# Nanobody mutations at the surface of a DUF4426 protein

The target was a DUF4426 domain-containing protein from Aliikangiella, possibly a single domain of it. The site comprised several β-strands and an adjoining loop.

Target sequence: MIGFNSKLFHLSQYSRRFLLIITSIIAAFSFTTSANEHTVGDVTVNYNALSAAMIPAEVASQYGITRSGRTGIVNIAVSKSGEPVIANIFGHGKNLAGQLKELAFKEIKEEKAIYYIATFTFRDGEKLIFDLQVQAEKKGILIPVKFKQQLYTQ

Starting nanobody (VHH, 123 residues): QVQLQESGGGLVQAGSSLRLACAATGSIFILFQMGWYRQAPGKQRGMVAIINDEADTAYADSVKGRFTISRDNAKNTVYLQMNSLKPEDTATYYCHAIEIYSSGGRYRLDNYWGQGTQVTVSS

Here is the predicted structure of the unmutated complex.
């Protein structure tokens, strides 16, 4: 008979594997050759946009992300003097026809990282323009971050 | 609706100075942030200098030490003092402003742009 702690061990192991999966996805997103970076003074903003279908189902479920082929993610990480910091993130996406994509960012704190994720819906091949204002440490100057991304449902 | 009116552009020789001004009307609150952006032909519009309502500033690396941004909160007016001008500073300069307000229990942010003023620096 497996002992009393086997359920706690499995939940703990699942939580560690979940943490490693999240960290790997966020780190790969932040360090990919397509990853974008904008620096003003001592503040650096790493940003990207991708399909939610690229996220493991367990991760998407844990953070309430719809993993449909029509769901996209904006991922933002902010550092000041090389250290991860909390931030306010304002702004929206839009397509070339001017249709707005509302963005509600959720903060994700991991042991050595702080990320912001917002979701939106998109159509296959849609070209998106993101126009953001990022406030490191939730105070001081608003840093403009503007970028383009084309997304595919597959 | 916030409206922005720029002034102070012109044609000058390299090494000269210019002072841009941008007055904002149509807000009952102090604008959270004002700033200057520029766009040269064939280039994307880029940040030059920004200043918030507490006078915190940031500058593009290409203008640090030569340009100074300041504001008068009572007039909702932002200034850009441009010293030691170079031909590569030639661009259309746009005033930008940010208003923050609460709507539906959330903070929202509106962006406003001026029509632009031309700065041309001859060698």
């Amino acid at each position: 008979m497996i002992g009393f702690n086997s359920k706690l061990f499995h939940l703990s192991q699942y939580s560690r594997r979940f943490l490693l999966i999240i960290t790997s996805i966020i780190a790969a997103f932040s360090f990919t050759t397509s990853a974008n970076e904008h620096t003003v003074g001592d503040v650096t903003v790493n940003y990207n946009a991708l399909s939610a279908a690229m996220i493991p189902a367990e991760v998407a479920s844990q953070y309430g992300i719809t993993r449909s082929g029509r769901t996209g993610i904006v991922n933002i990480a902010v550092s000041k003097s090389g250290e991860p910091v909390i931030a306010n993130i304002f702004g929206h996406g839009k397509n070339l026809a001017g249709q707005l994509k509302e963005l509600a960012f959720k903060e994700i704190k991991e042991e050595k990282a702080i990320y912001y994720i917002a979701t939106f819906t998109f159509r296959d091949g849609e070209k998106l323009i993101f126009d953001l204002q990022v406030q490191a440490e939730k105070k001081g100057i608003l840093i403009p971050v503007k970028f383009k991304q084309q997304l595919y449902t597959q | 609706q916030v409206q922005l009116q720029e002034s102070g552009g012109g044609l000058v020789q390299a090494g000269s100075s210019l002072r841009l001004a941008c007055a904002a009307t149509g807000s009952i609150f102090i604008l959270f942030q004002m700033g200057w952006y520029r766009q040269a032909p064939g280039k994307q519009r880029g940040m030059v200098a920004i200043i918030n309502d507490e006078a915190d500033t940031a500058y593009a690396d290409s203008v640090k030490g030569r340009f100074t941004i300041s504001r008068d909160n009572a007039k909702n007016t932002v200034y850009l003092q441009m010293n030691s001008l170079k031909p590569e500073d030639t661009a259309t300069y746009y005033c930008h402003a940010i208003e923050i307000y609460s709507s539906g229990g959330r903070y929202r942010l509106d962006n406003y742009w001026g029509q632009g003023t031309q700065v041309t620096v001859s060698s």

All structures and binding outcomes were computed, not measured. Numbering ran sequentially along each chain, without an antibody scheme.

In the starting model, target Ile141 in the loop lay against binder Gln33 (CDR1), Ile50 and Asn52 (CDR2). The adjacent strand residue, Leu142, met binder Phe32, Gln33 and Ile98, and its backbone hydrogen-bonded to Gln33. In CDR3, Ile98 and Leu109 contacted target Gln133, with Leu109 also reaching Phe90. Framework Tyr37 and Met47 covered target Pro144, and Met47 also met Val40.

Each step applied script-chosen mutations to the parent, the best design up to that point. They were carried forward only if the variant ranked better.

## CDR2 at the target loop and CDR3 along the strands

Step 1 introduced p.Asn52Tyr at a CDR2 residue resting against target Ile141. The variant ranked far worse, and no reliable binding pose emerged. The larger ring may have been hard to accommodate beside the loop.

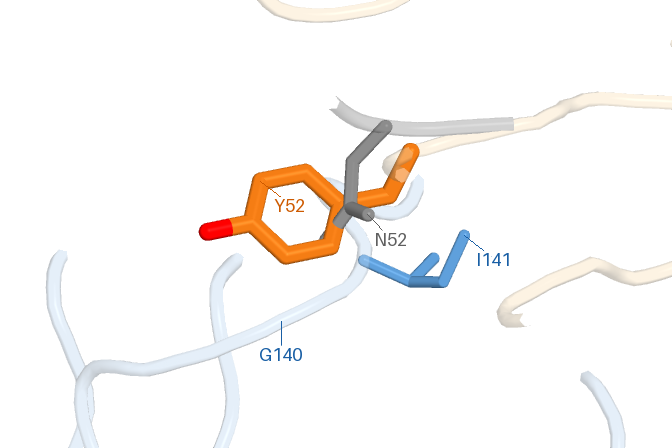
Binder p.Asn52Tyr beside target Gly140 and Ile141, with the old side chain gray, the new one orange and target residues blue. In every panel, a dashed line is a polar contact in that particular model; the description keeps to bonds found in a majority of the models.

Step 2 combined p.Ile30Ser, p.Gln33Thr and p.Tyr107Ile. Ile30 had no stable contact, Gln33 engaged target Ile141 and Leu142, and Tyr107 grazed target Phe90. The set was predicted to weaken binding greatly, and the nanobody could not be placed with confidence. Threonine may have been too short for the backbone hydrogen bond, although its effect was not isolated.

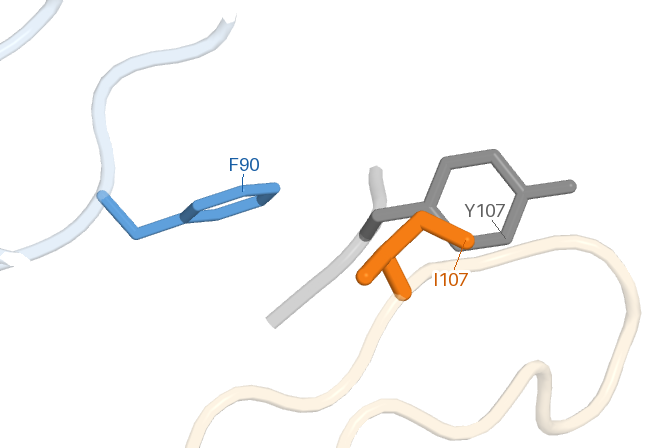
Binder p.Tyr107Ile near target Phe90, overlaid on the parent's pose.

Step 3 made p.Tyr107Gln alone, replacing the CDR3 ring that grazed target Phe90. This was predicted to strengthen binding, and the variant became the parent. Gln107 settled against Phe90, suggesting that a slender, flexible side chain could reach this aromatic surface more easily than tyrosine.

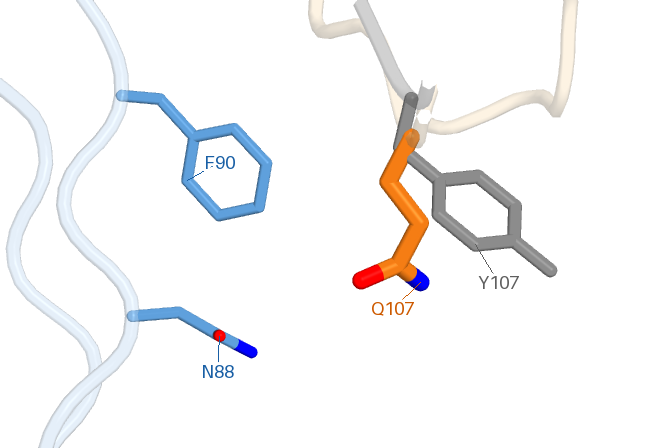
Binder p.Tyr107Gln with target Asn88 and Phe90.

In step 4, p.Ile100Tyr altered a CDR3 residue in marginal contact with target Leu142. It was predicted to be neutral. Tyr100 found no lasting partner, while binder Leu109 gained contact with Leu142, so small changes may have offset each other.

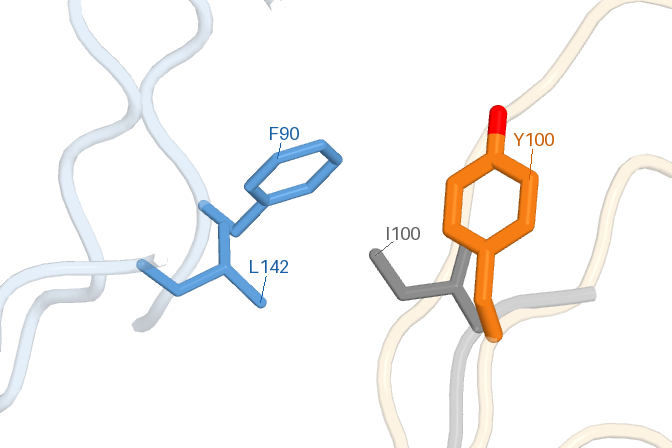
Binder p.Ile100Tyr with target Phe90 and Leu142.

Step 5 tested p.Asn111Asp in CDR3, where asparagine brushed target Gln133. The ranking was essentially unchanged. Asp111 made no persistent contact, and the added charge probably lay too far out to matter.

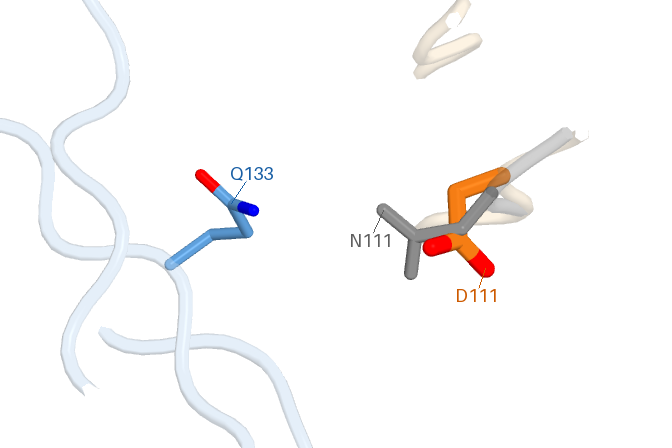
Binder p.Asn111Asp near target Gln133.

## CDR1 and CDR2 around target Ile141 and Leu142

Step 6 joined p.Phe32Leu, p.Asn52Lys and p.Asp56Ser. Phe32 lay on target Leu142 and Asn52 on Ile141, while Asp56 skimmed Gly140 and Ile141. Together they were predicted to be deleterious. Leu32 lost its target contact and Ser56 only brushed Ile141, although Lys52 met Gly140 and Ile141 and binder Ile100 reached Phe90. These gains may not have repaid the loss of the ring over Leu142.

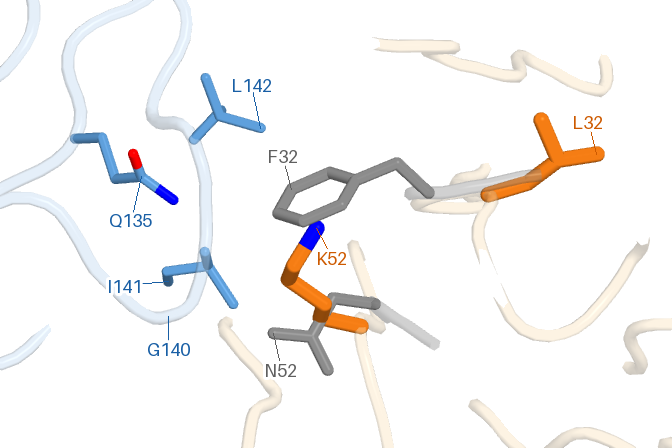
Binder p.Asn52Lys and p.Phe32Leu with target Gln135, Gly140, Ile141 and Leu142.

Step 7 applied p.Asn52Tyr to the Gln107 parent, in which Asn52 still rested on target Ile141. The variant ranked worse. This time a pose was obtained, with Tyr52 against Ile141 and binder Asp56 both contacting that residue and bonding to its backbone. The contacts did not explain the decline, but asparagine was preferred in both backgrounds.

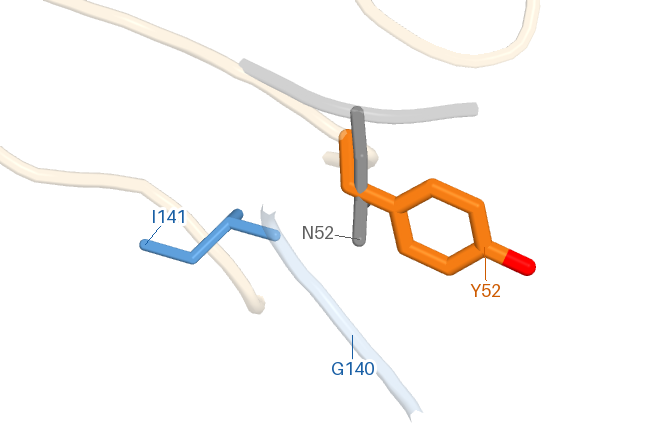
Binder p.Asn52Tyr with target Gly140 and Ile141.

Step 8 comprised p.Gln33Phe, p.Ala58Tyr and p.Leu109Tyr. Gln33 bonded to the target Leu142 backbone, Ala58 lightly touched Val40 and Ile141, and Leu109 lay across Phe90 and Gln133. Predicted binding was much weaker, with no dependable pose. A phenylalanine side chain could not supply glutamine's hydrogen bond, and three added rings may also have crowded the interface.

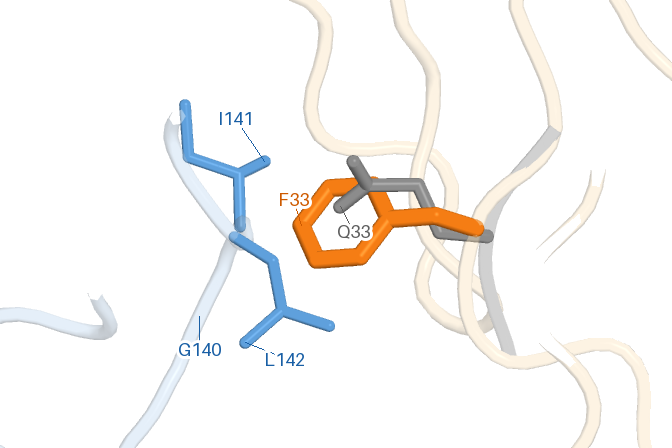
Binder p.Gln33Phe with target Gly140, Ile141 and Leu142, overlaid on the parent's pose.

## The strand surface at target Phe90, Gln133 and Leu142

Step 9 brought together p.Phe32Met, p.Leu109Ile and p.Asn111Asp. Phe32 contacted target Leu142, Leu109 contacted Phe90 and Gln133, and Asn111 brushed Gln133. The combination ranked worse. Met32 and Ile109 kept the same partners, Asp111 had none, and binder Ile100 reached Phe90. Because p.Asn111Asp alone had been neutral, a poorer fit at position 32 or 109 was the likelier cause.

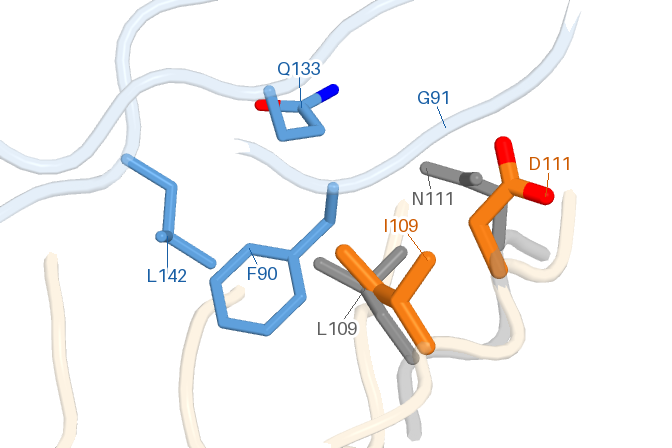
Binder p.Leu109Ile and p.Asn111Asp with target Phe90, Gly91, Gln133 and Leu142.

In step 10, p.Gln107Ile replaced the glutamine lying against target Phe90. The mutation was predicted to weaken binding, even though Ile107 kept that contact. Shape or polarity therefore seemed to count for more than hydrophobicity, with unbranched glutamine perhaps adapting better than β-branched isoleucine.

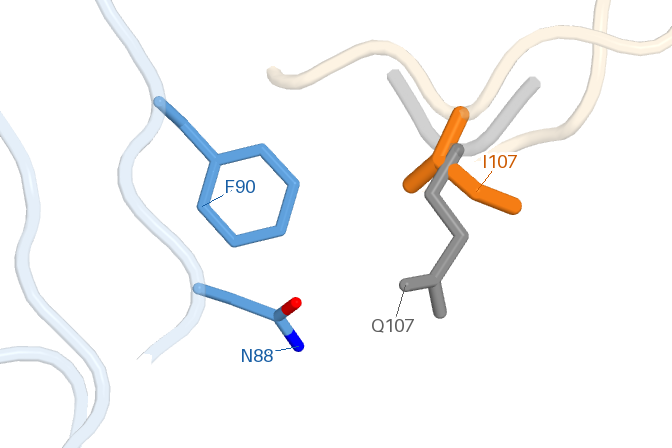
Binder p.Gln107Ile with target Asn88 and Phe90.

Step 11 paired p.Phe32Ile, at the contact with target Leu142, and p.Leu109Tyr, at the contact with Phe90 and Gln133. The pair was predicted to be strongly deleterious. Ile32 retained Leu142, and Tyr109 extended its reach to target Gly91, Asp131 and Leu132, hydrogen-bonding to Asp131. Binder Gln33 gained Ile141, and Asn52 bonded to the backbone of target Lys139 and Gly140. However, framework Tyr37 and Met47 lost their hold on the Val40 and Pro144 patch. The new contacts may thus have come at the cost of more valuable framework packing.

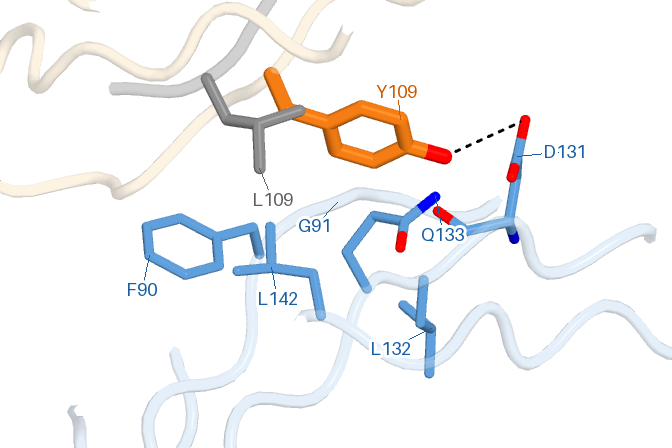
Binder p.Leu109Tyr with target Phe90, Gly91, Asp131, Leu132 and Gln133.

Step 12 introduced p.Ile28Thr, at a CDR1 position without stable contact, and p.Ile100Met, where isoleucine grazed target Leu142. The variant ranked better and became the parent. Thr28 stayed off the target and Met100 still only grazed Leu142, but binder Leu109 now lay against that residue too. CDR3 may have settled more favorably, although the same Leu109 contact had brought no benefit in step 4. Neither mutation could be credited separately.

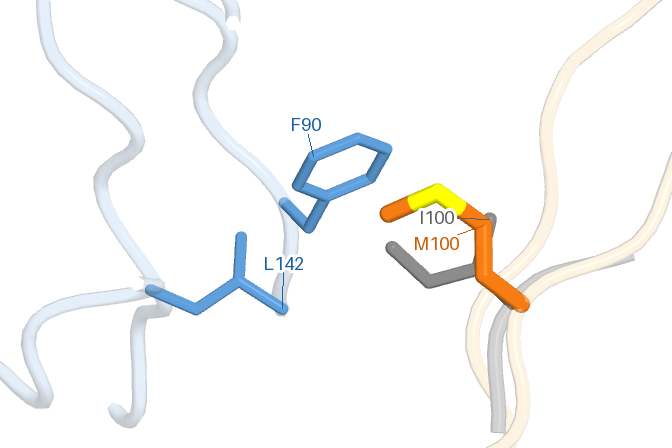
Binder p.Ile100Met with target Phe90 and Leu142.

Step 13 combined p.Gln33Phe and p.Leu109Met. Gln33 held target Leu142 by packing and a backbone hydrogen bond, and Leu109 spanned Phe90, Gln133 and Leu142. The variant ranked far worse and lacked a credible pose. Loss of the hydrogen bond was again a plausible reason, though Met109 could have contributed.

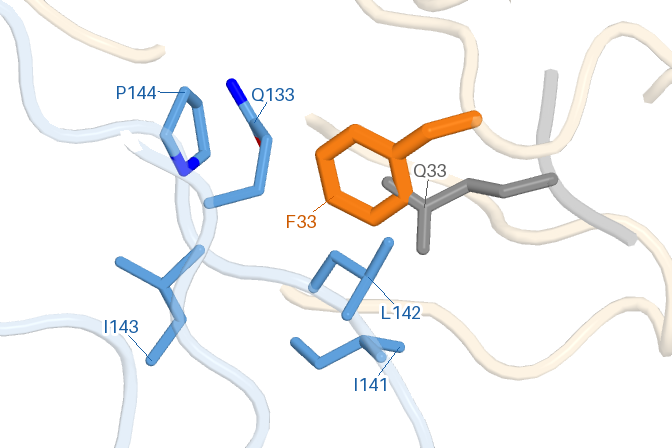
Binder p.Gln33Phe with target Gln133 and Ile141 through Pro144.

## CDR1 at the junction of loop and strand

Step 14 carried p.Phe32Val, p.Asp56Glu and p.His96Tyr. Phe32 covered target Leu142, Asp56 skimmed Gly140 and Ile141, and His96 skimmed Gln133. These mutations were predicted to weaken binding substantially. Glu56 rested on Ile141 and Tyr96 hydrogen-bonded to Gln133, but Val32 scarcely reached Leu142. Binder Met47 also lost Pro144, and Ile98 lost Gln133. The loss of established packing apparently outweighed the additions.

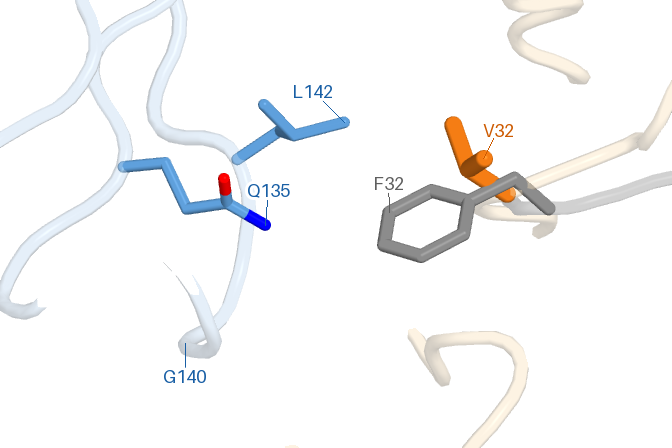
Binder p.Phe32Val with target Gln135, Gly140 and Leu142.

Step 15 changed consecutive CDR1 residues through p.Ile30Ser, p.Leu31Ile and p.Phe32Tyr. Of the three, only Phe32 had a stable partner, target Leu142. The set was predicted to be beneficial and was carried forward. Ser30 and Ile31 remained off the target, whereas Tyr32 kept Leu142 and added hydrogen bonds to target Gln135 and the Gly140 backbone. A hydroxyl reaching polar partners from a preserved ring was the likeliest explanation, although the mutation was not tested alone.

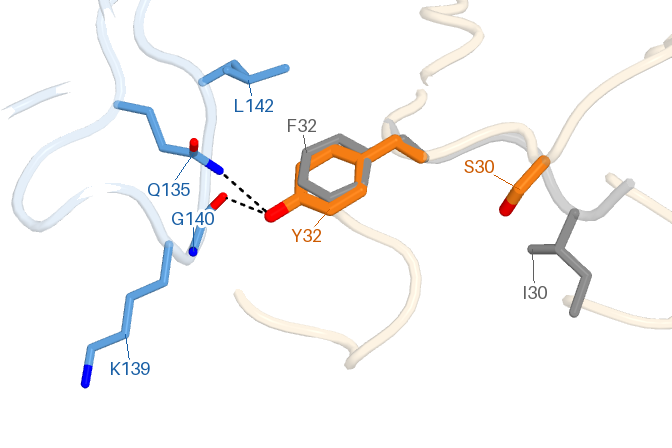
Binder p.Phe32Tyr and p.Ile30Ser with target Gln135, Lys139, Gly140 and Leu142.

Step 16 tested p.Tyr32Val, p.Gln33Trp and p.Asp56Val. Tyr32 and Gln33 both contacted target Leu142 and between them bonded to Gln135, Gly140 and Leu142, while Asp56 lightly touched the loop. The variant ranked far worse, and its placement was uncertain. Removing the hydrogen-bonding groups of both CDR1 residues probably deprived the nanobody of an anchor.

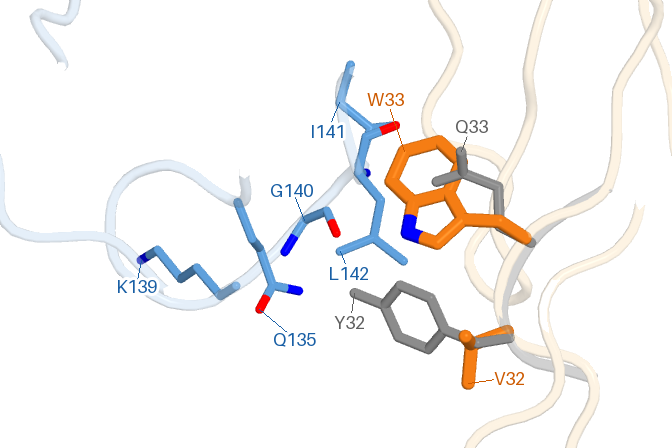
Binder p.Gln33Trp and p.Tyr32Val with target Gln135 and Lys139 through Leu142, overlaid on the parent's pose.

## Binder Leu109 and the central contacts

In step 17, p.Gln33Leu accompanied p.Leu109Tyr. Gln33 bonded to the target Leu142 backbone, and Leu109 contacted Phe90, Gln133 and Leu142. A large loss of binding was predicted, and no trustworthy pose was found. Leucine resembles glutamine in size but lacks its amide, which pointed to a need for the hydrogen bond. Tyr109, however, had also featured in a steep decline with Gln33 intact.

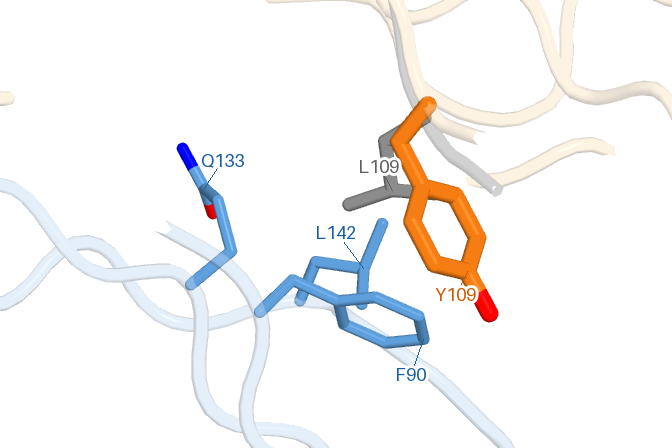
Binder p.Leu109Tyr with target Phe90, Gln133 and Leu142, overlaid on the parent's pose.

Step 18 combined p.Thr57Arg, p.His96Phe and p.Leu109Gly. Thr57 grazed target Ile141, His96 grazed Gln133, and Leu109 bridged Phe90, Gln133 and Leu142. The variant ranked worse. In a shifted pose, Arg57 had no stable partner, Phe96 met Pro144, and the Gly109 backbone bonded to Gln133. Binder Gln33 gained Ile141, Met100 gained Phe90, and Arg108 formed a salt bridge with target Glu102, while Met47 lost Pro144. The rearrangement seemingly failed to make up for the missing leucine and framework contacts.

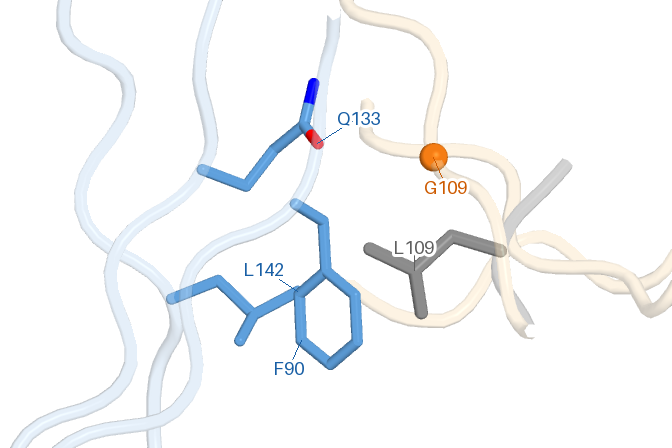
Binder p.Leu109Gly with target Phe90, Gln133 and Leu142.

## The interface as a whole

The best design came from step 15 and carried p.Ile28Thr, p.Ile30Ser, p.Leu31Ile, p.Phe32Tyr, p.Ile100Met and p.Tyr107Gln. It ranked far better than the starting nanobody, and its interface was predicted with confidence.

Final sequence: QVQLQESGGGLVQAGSSLRLACAATGSTFSIYQMGWYRQAPGKQRGMVAIINDEADTAYADSVKGRFTISRDNAKNTVYLQMNSLKPEDTATYYCHAIEMYSSGGRQRLDNYWGQGTQVTVSS

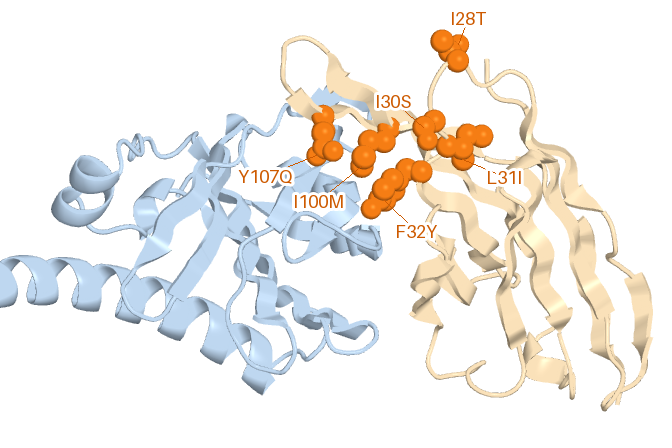
The final complex, with the target pale blue, the binder pale orange and side chains differing from the start as orange spheres.

The predictions favored a binder that surrounded target Leu142 while satisfying the polar groups nearby. Binder position 32 was best served by an aromatic ring, with tyrosine also bonding to target Gln135 and Gly140. Position 33 favored glutamine, bonded to the Leu142 backbone, and every variant that replaced it lacked a reliable pose. Hydrophobic Ile98, Met100 and Leu109 completed the packing around Leu142, with Leu109 extending to target Phe90 and Gln133. The preferences at 32, 33 and 109 were inferred from combined mutations. Single mutations supported glutamine over tyrosine or isoleucine at 107, against target Phe90, and compact asparagine over tyrosine at 52, against Ile141.

The predictions disfavored aliphatic residues at 32, any tested replacement of Gln33 or Leu109, and added bulk at 52. They also favored keeping framework Tyr37 and Met47 on the target's Val40 and Pro144 patch, since variants that gave up contacts there ranked worse even when they gained hydrogen bonds or a salt bridge elsewhere.